User: What surface does this minibinder cover on UPF0122 protein H7X86_04850, from Bacillales?

Target: MSGDNVLDKTTRVNLLYDFYSPLLTEKQRTFLSCYFLDDLSLGEIAAEFTISRQAIYEHIKRAESTLEAYEEKLGLLVRHEQRTLYMKELKAAVEALDSPINSDVTAIKQQAMNWIERMERIED

Starting binder: GPEEMFRKLRDFVAKVEEAVETGDVSITDVAIDEFLDLLASVLELYKAGVSSETPFEMFALLVEGLEALEELAEIRRQ

In silico complex, binder last:
């Protein structure tokens, strides 16, 4: 229950990247994707770009800080998390429908669940 | 009541369909939130038994709105 909204660092950075990558420089996008998406080591990235491991590390940390600064100002990730929670609560409400008006309850629950799931896919 | 819900549903559908026709993708996120609120409201009316005759008409508007919203989201993706 508690902790449903806690993301590990890699997951959080990937979500921030998805929201804010158009605002990053090409170098920032490249280094973040290498490290967090492609799972390359600092050494592998350093060799690829012919700079030190320390420089790569500093570029990555600055890029992460840039993503967090955009989130501080724009809040797109937190709004996404709030909507995800709302859809989860709405699904639970649909599943809890127990009004025995007639045989339509099962069909209505199926339709409403389908609609919520289609909304979830829109956010992709 | 039901008449107010029908008005809200029709207004929502018209708004999203106009956005699709004009390519105005800026309303997409707000429209997603509005759809979810409308769905929740229709389910509350159904649960309360207020509209004994036609959840089908409200559901048809929800489907129409959802289909328009899916199209709007597709335009945004380009």
């Amino acid at each position: 229950m508690s902790g449903d909204n806690v993301l590990d660092k890699t997951t959080r950075v990937n979500l921030l990247y998805d929201f804010y990558s158009p605002l990053l420089t090409e170098k920032q996008r490249t280094f973040l994707s290498c490290y967090f998406l492609d799972d390359l080591s600092l050494g592998e990235i350093a060799a690829e770009f012919t700079i030190s491991r320390q420089a790569i590390y500093e570029h990555i940390k600055r890029a992460e800080s840039t993503l967090e600064a955009y989130e501080e100002k724009l809040g797109l990730l937190v709004r996404h998390e709030q909507r995800t929670l709302y859809m989860k609560e709405l699904k639970a409400a649909v599943e809890a429908l127990d009004s025995p008006i007639n045989s339509d309850v099962t069909a209505i629950k199926q339709q409403a669940m389908n609609w919520i799931e289609r909304m979830e896919r829109i956010e992709d | 009541g039901p008449e107010e819900m029908f008005r809200k549903l029709r207004d929502f559908v018209a708004k999203v369909e106009e956005a699709v026709e004009t390519g105005d993708v800026s309303i997409t996120d707000v429209a997603i939130d509005e759809f979810l609120d409308l769905l929740a409201s229709v389910l509350e009316l159904y649960k309360a038994g207020v509209s004994s005759e036609t959840p089908f008409e409200m559901f048809a508007l929800l489907v129409e709105g959802l289909e328009a919203l899916e199209e709007l989201a597709e335009i945004r993706r380009q």

Expert: The binder's second and third helices cover a mostly helical surface, where the target's Leu90, Ile108, Trp115, Met119 and Ile122 form a nonpolar strip bordered by Arg79, Arg83 and Arg118. All structures and binding outcomes here are computed, not measured.

User: Does changing the binder's Leu69 to Trp strengthen, weaken or preserve binding?

Expert: It weakens it greatly, by this estimate. Leu69 rests against the target's Met119, whereas the variant cannot be placed reliably. The large indole probably lacks room.

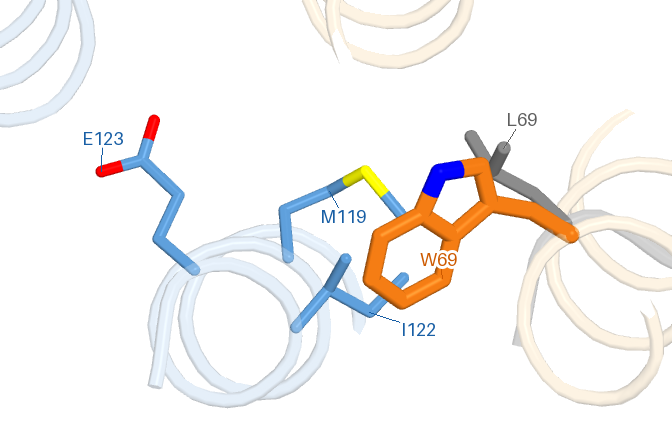
Leu69 to Trp, overlaid on the earlier pose, with the old side chain gray, the new one orange and target Met119, Ile122 and Glu123 blue. Only one of the repeated predictions is pictured each time, with dashes for its possible hydrogen bonds; a bond that most other predictions lack is treated as absent in the text.

User: Say we change Ile32 to Tyr. Gain, loss or no real change?

Expert: A large predicted loss. Ile32 nestles among the target's Arg83, Met119 and Ile122. With tyrosine, no dependable complex emerges, suggesting that a rigid ring fits poorly here.

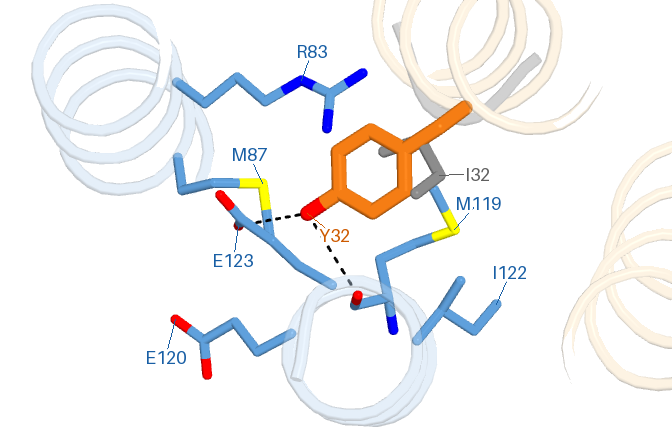
Ile32 to Tyr, near target Arg83, Met119 and Ile122.

User: Is binding worse or better with Ala40 to Met?

Expert: Neither, as modelled. On the second helix, Ala40 only grazes the target's Tyr86 and Leu90. Methionine lies against both and reaches Ala93, without evident benefit.

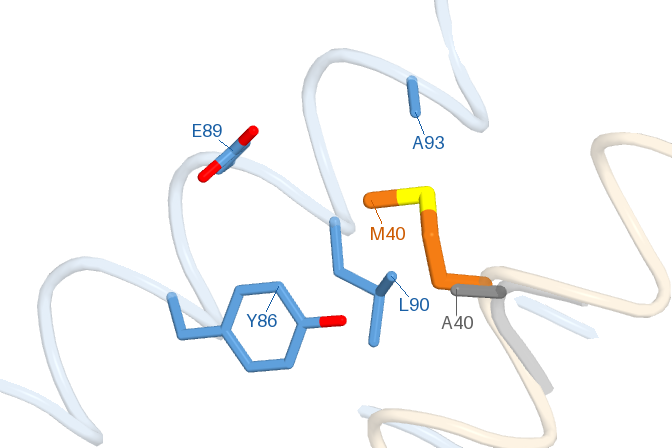
Ala40 to Met, beside target Tyr86, Leu90 and Ala93.

User: What is your estimate for Ala40 to Phe?

Expert: Predicted binding is preserved. The ring leans on the target's Leu90, and binder Asp29 gains a salt bridge to Arg79. Extra bulk again seems tolerated but unrewarded, so the starting design stays.

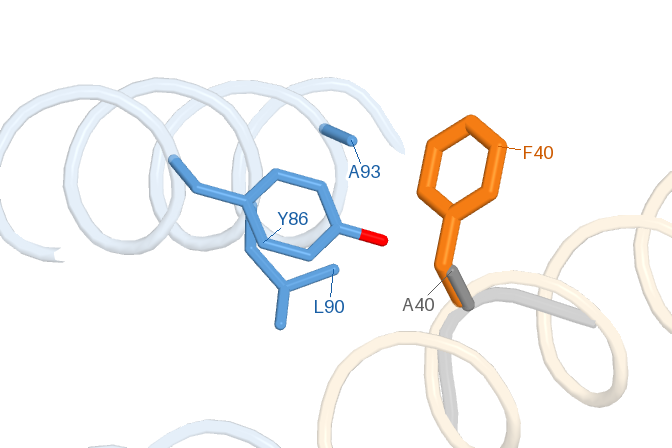
Ala40 to Phe, beside target Tyr86, Leu90 and Ala93.

User: Suppose we change Ile32 to Asp. Gain, loss or neither?

Expert: A large computed loss, with no trustworthy placement. Isoleucine's contacts with the target's Met119 and Ile122 are nonpolar, and burying a charge there is probably costly, even with Arg83 nearby.

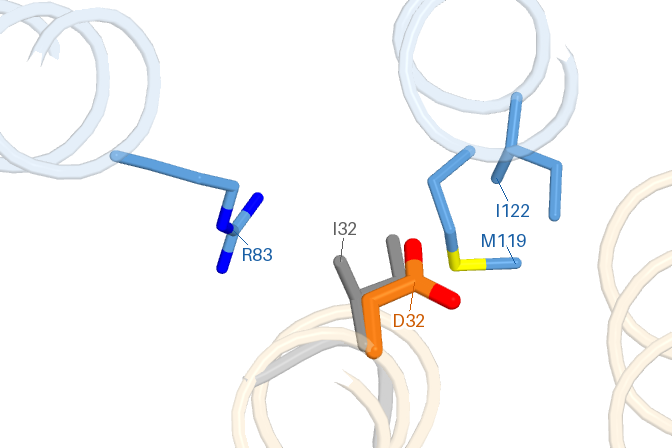
Ile32 to Asp, overlaid on the earlier pose near target Arg83, Met119 and Ile122.

User: Worse or better with Ile32 to Met?

Expert: Better, in the prediction. Methionine keeps the contacts with target Arg83, Met119 and Ile122 and adds Glu123, while binder Leu36 now meets Arg83. A flexible nonpolar chain may fill this site as neither a ring nor a charge can. This becomes the best design so far.

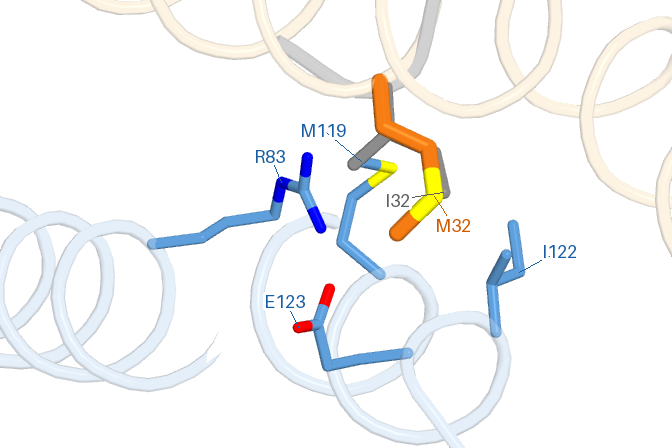
Ile32 to Met, among target Arg83, Met119, Ile122 and Glu123.

User: On that design, do Leu43 to Met and Tyr46 to Leu together strengthen, weaken or preserve binding?

Expert: They weaken it sharply, by this estimate. Leu43 brushes the target's Val94, Leu97 and Ala112, while Tyr46 touches Ile108 and hydrogen-bonds to Asn102. The variant's position is uncertain, and this step cannot separate the two changes.

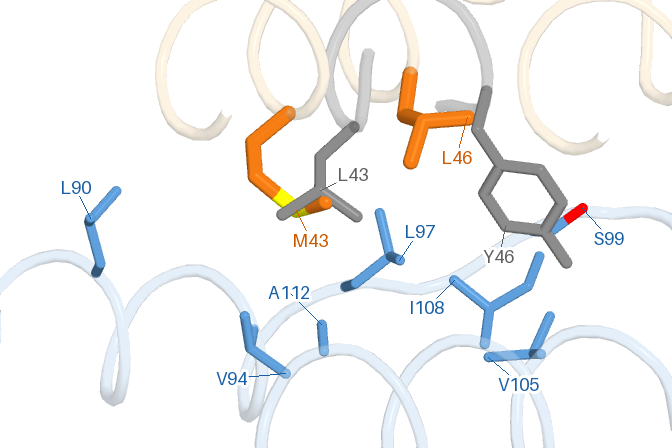
Leu43 to Met and Tyr46 to Leu, near target Val94, Leu97, Ile108 and Ala112.

User: Say we change Asp33 to Lys. Gain, loss or no real change?

Expert: A large predicted loss. Asp33 forms a salt bridge with the target's Arg83, and the lysine variant finds no convincing arrangement. Repulsion between positive charges is a likely cause.

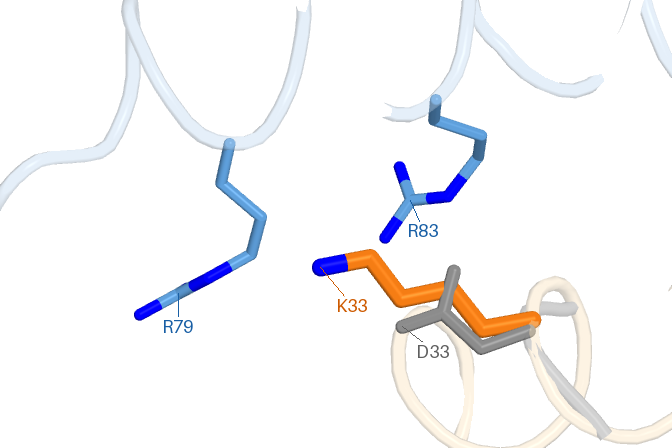
Asp33 to Lys, overlaid on the earlier pose near target Arg79 and Arg83.

User: Is binding worse or better with Val63 to Glu?

Expert: Better, as computed. On the third helix, valine simply touches the target's Trp115. Glutamate hydrogen-bonds to it and forms a salt bridge with Arg118, apparently suiting the strip's polar edge. Binder Phe35 also gains contact with Trp115, and Glu70 with Arg118. Glu63 joins Met32 in the best design so far.

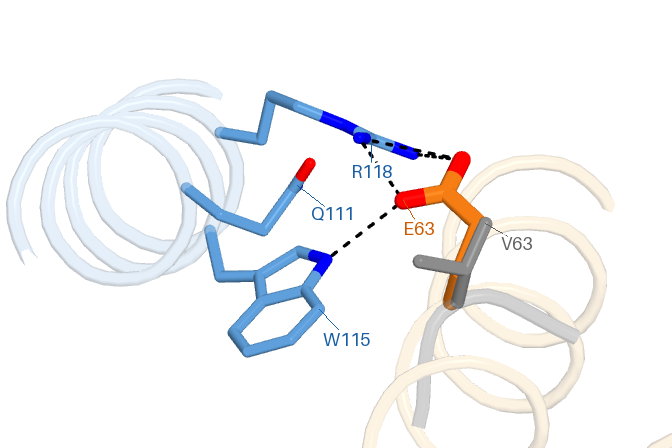
Val63 to Glu, beside target Gln111, Trp115 and Arg118.

User: What is your estimate for Phe35 to Trp with Tyr46 to Leu?

Expert: Predicted binding is preserved. Trp35 covers the target's Trp115 and Met119 as phenylalanine does, Leu46 trades tyrosine's packing for a backbone hydrogen bond to Ser99, and binder Leu66 and Leu69 lose touch with Met119. The pair is not kept, but it hints that Met43 is the trouble in the earlier pairing.

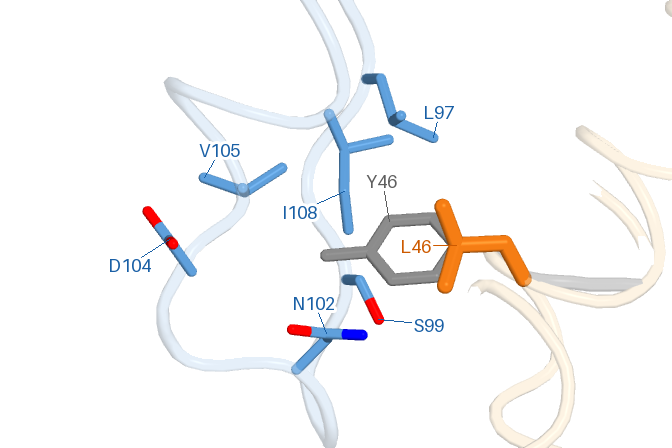
Tyr46 to Leu, near target Leu97, Ser99, Asn102 and Ile108.

User: Suppose we combine Leu36 to Tyr and Tyr46 to Trp. Gain, loss or neither?

Expert: A large modelled loss. Trp46 keeps tyrosine's partners. Tyr36 hydrogen-bonds to the target's Glu123 but leaves Leu90, and binder Asp29 loses its salt bridge and backbone hydrogen bond to Arg83. The ring at 36 may disturb that region, though neither change is isolated.

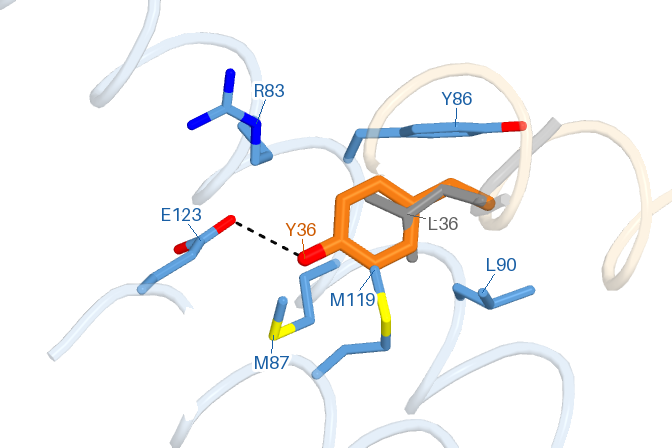
Leu36 to Tyr, among target Arg83, Tyr86, Leu90 and Glu123.

User: Worse or better with Phe59 to Met?

Expert: Neither, in the prediction. Methionine retains this third-helix position's contacts with target Ile108 and Trp115 and adds Gln111, so the ring appears dispensable.

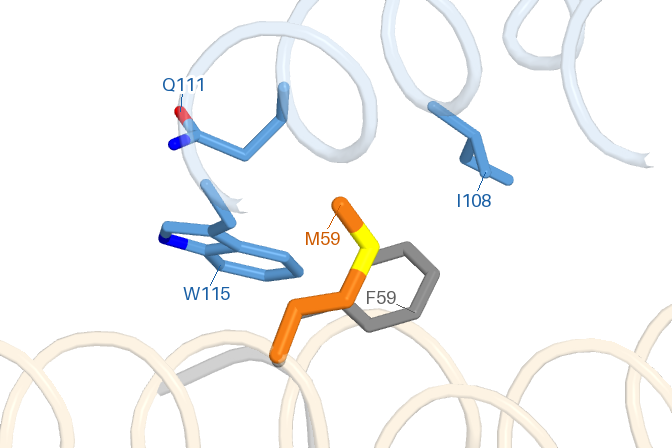
Phe59 to Met, beside target Ile108, Gln111 and Trp115.

User: Does Phe59 to Leu strengthen, weaken or preserve binding?

Expert: It preserves it, by this estimate. Leucine loses the target's Ile108 but still meets Trp115, which may be enough. Phe59 stays.

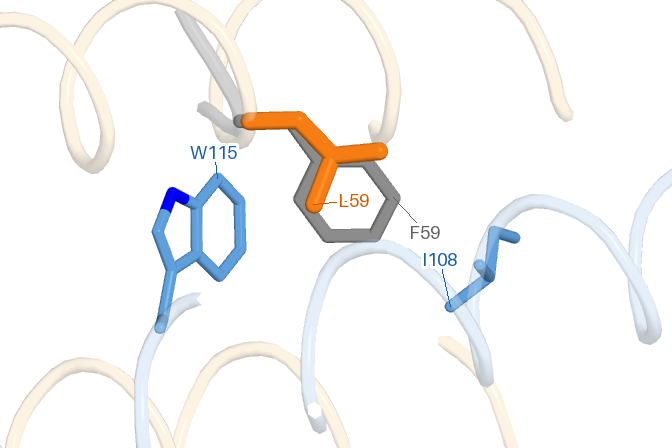
Phe59 to Leu, beside target Ile108 and Trp115.

User: Say we change Tyr46 to Met. Gain, loss or no real change?

Expert: No real change is predicted. Tyrosine lies against the target's Leu97, Asn102, Val105 and Ile108. Methionine keeps only Ile108, suggesting that the others contribute little.

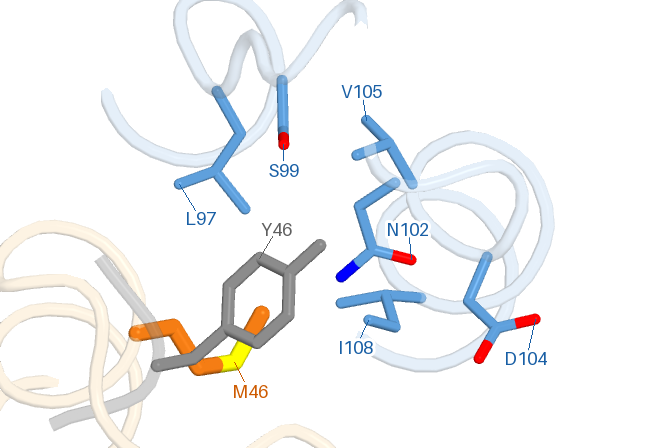
Tyr46 to Met, near target Leu97, Asn102, Val105 and Ile108.

User: Is binding worse or better with Tyr46 to Ile?

Expert: About the same, as modelled. Isoleucine retains target Leu97 and Ile108 and makes a backbone hydrogen bond to Ser99, while binder Lys47 loses Leu97. This end of the interface seems adaptable, and Tyr46 stays.

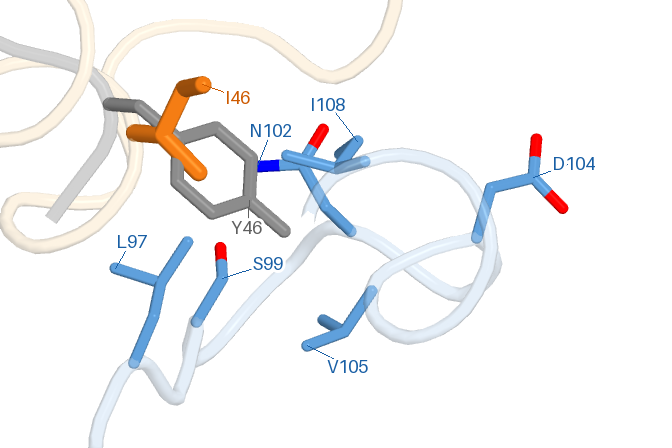
Tyr46 to Ile, near target Leu97, Ser99 and Ile108.

User: What is your estimate for Val30 to Asp with Leu39 to Val?

Expert: They strengthen predicted binding. Val30 has no lasting contact, whereas aspartate forms a salt bridge with the target's Arg79. Val39 keeps target Trp115 and exchanges Ile116 for Leu90. The charge pairing, the repacking or both could be responsible, and both changes enter the best design so far.

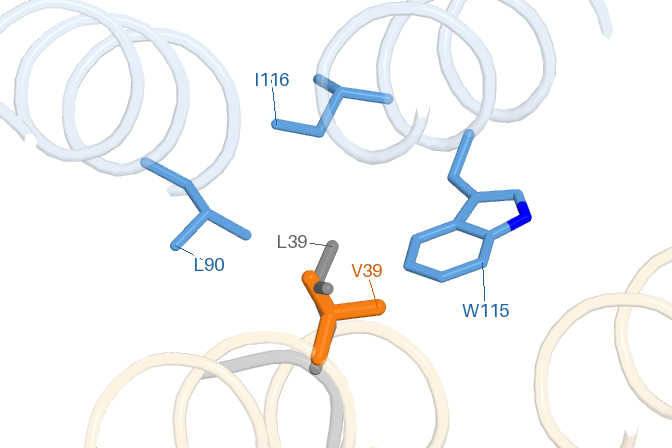
Leu39 to Val, among target Leu90, Trp115 and Ile116.

User: Suppose we pair Leu36 to Tyr with Asp37 to Ala. Gain, loss or neither?

Expert: A large computed loss. Tyr36 gives up leucine's contacts with target Tyr86 and Leu90, and Ala37 loses the hydrogen bond to Tyr86. Both variants carrying Tyr36 fare badly, which casts suspicion on it without isolating it.

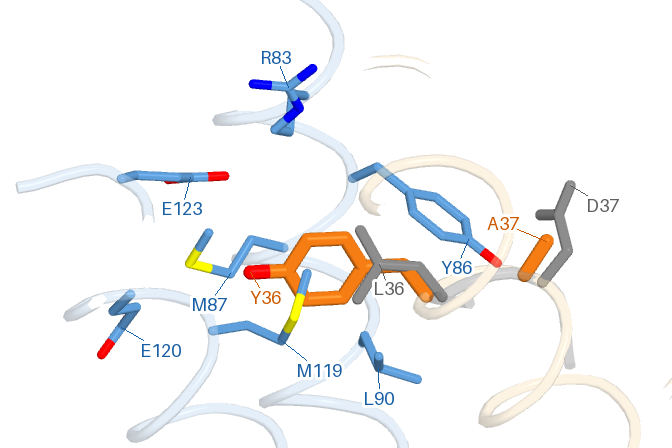
Leu36 to Tyr and Asp37 to Ala, near target Tyr86, Met87, Leu90 and Met119.

User: Worse or better with Arg77 to Glu?

Expert: Neither, in the prediction. At the end of the third helix, Arg77 only skims the target's Arg121 and Ile122. Glutamate makes no stable contact despite the positive charge nearby, and is not kept.

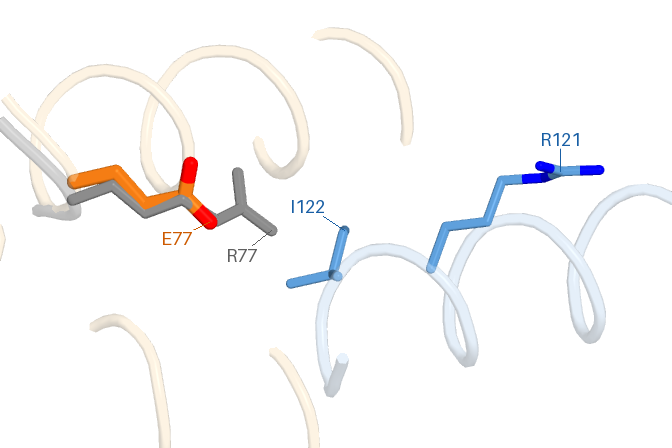
Arg77 to Glu, near target Arg121 and Ile122.

User: Which design ranks best overall?

Expert: The one combining Val30 to Asp, Ile32 to Met, Leu39 to Val and Val63 to Glu. It is predicted to bind far better than the start, with a confidently modelled interface.

Its sequence: GPEEMFRKLRDFVAKVEEAVETGDVSITDDAMDEFLDLVASVLELYKAGVSSETPFEMFALLEEGLEALEELAEIRRQ

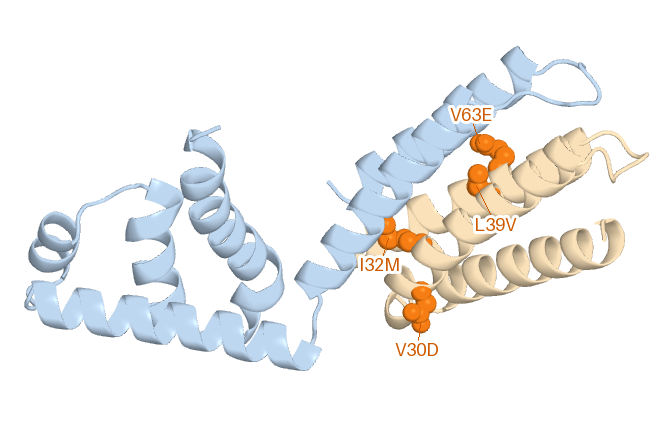
The whole final complex, with the target pale blue, the binder pale orange and side chains that differ from the start as orange spheres.

User: What does this target want from a binder?

Expert: The predictions favor a nonpolar center edged with acids. Binder Met32, Phe35, Leu36, Val39, Leu62, Leu66 and Leu69 cover the strip around the target's Trp115 and Met119, with flexible methionine the best residue tried at 32. Binder Asp29, Asp30 and Asp33 face the target's Arg79 and Arg83, Glu63 and Glu70 pair with its Arg118, and Asp37 hydrogen-bonds to its Tyr86.

Binder positions 40, 46 and 59 accept several nonpolar side chains without predicted gain. The predictions argue against tyrosine or aspartate at 32, lysine at 33 and tryptophan at 69. Tyrosine at 36 and methionine at 43 also look risky, though that evidence comes only from paired changes.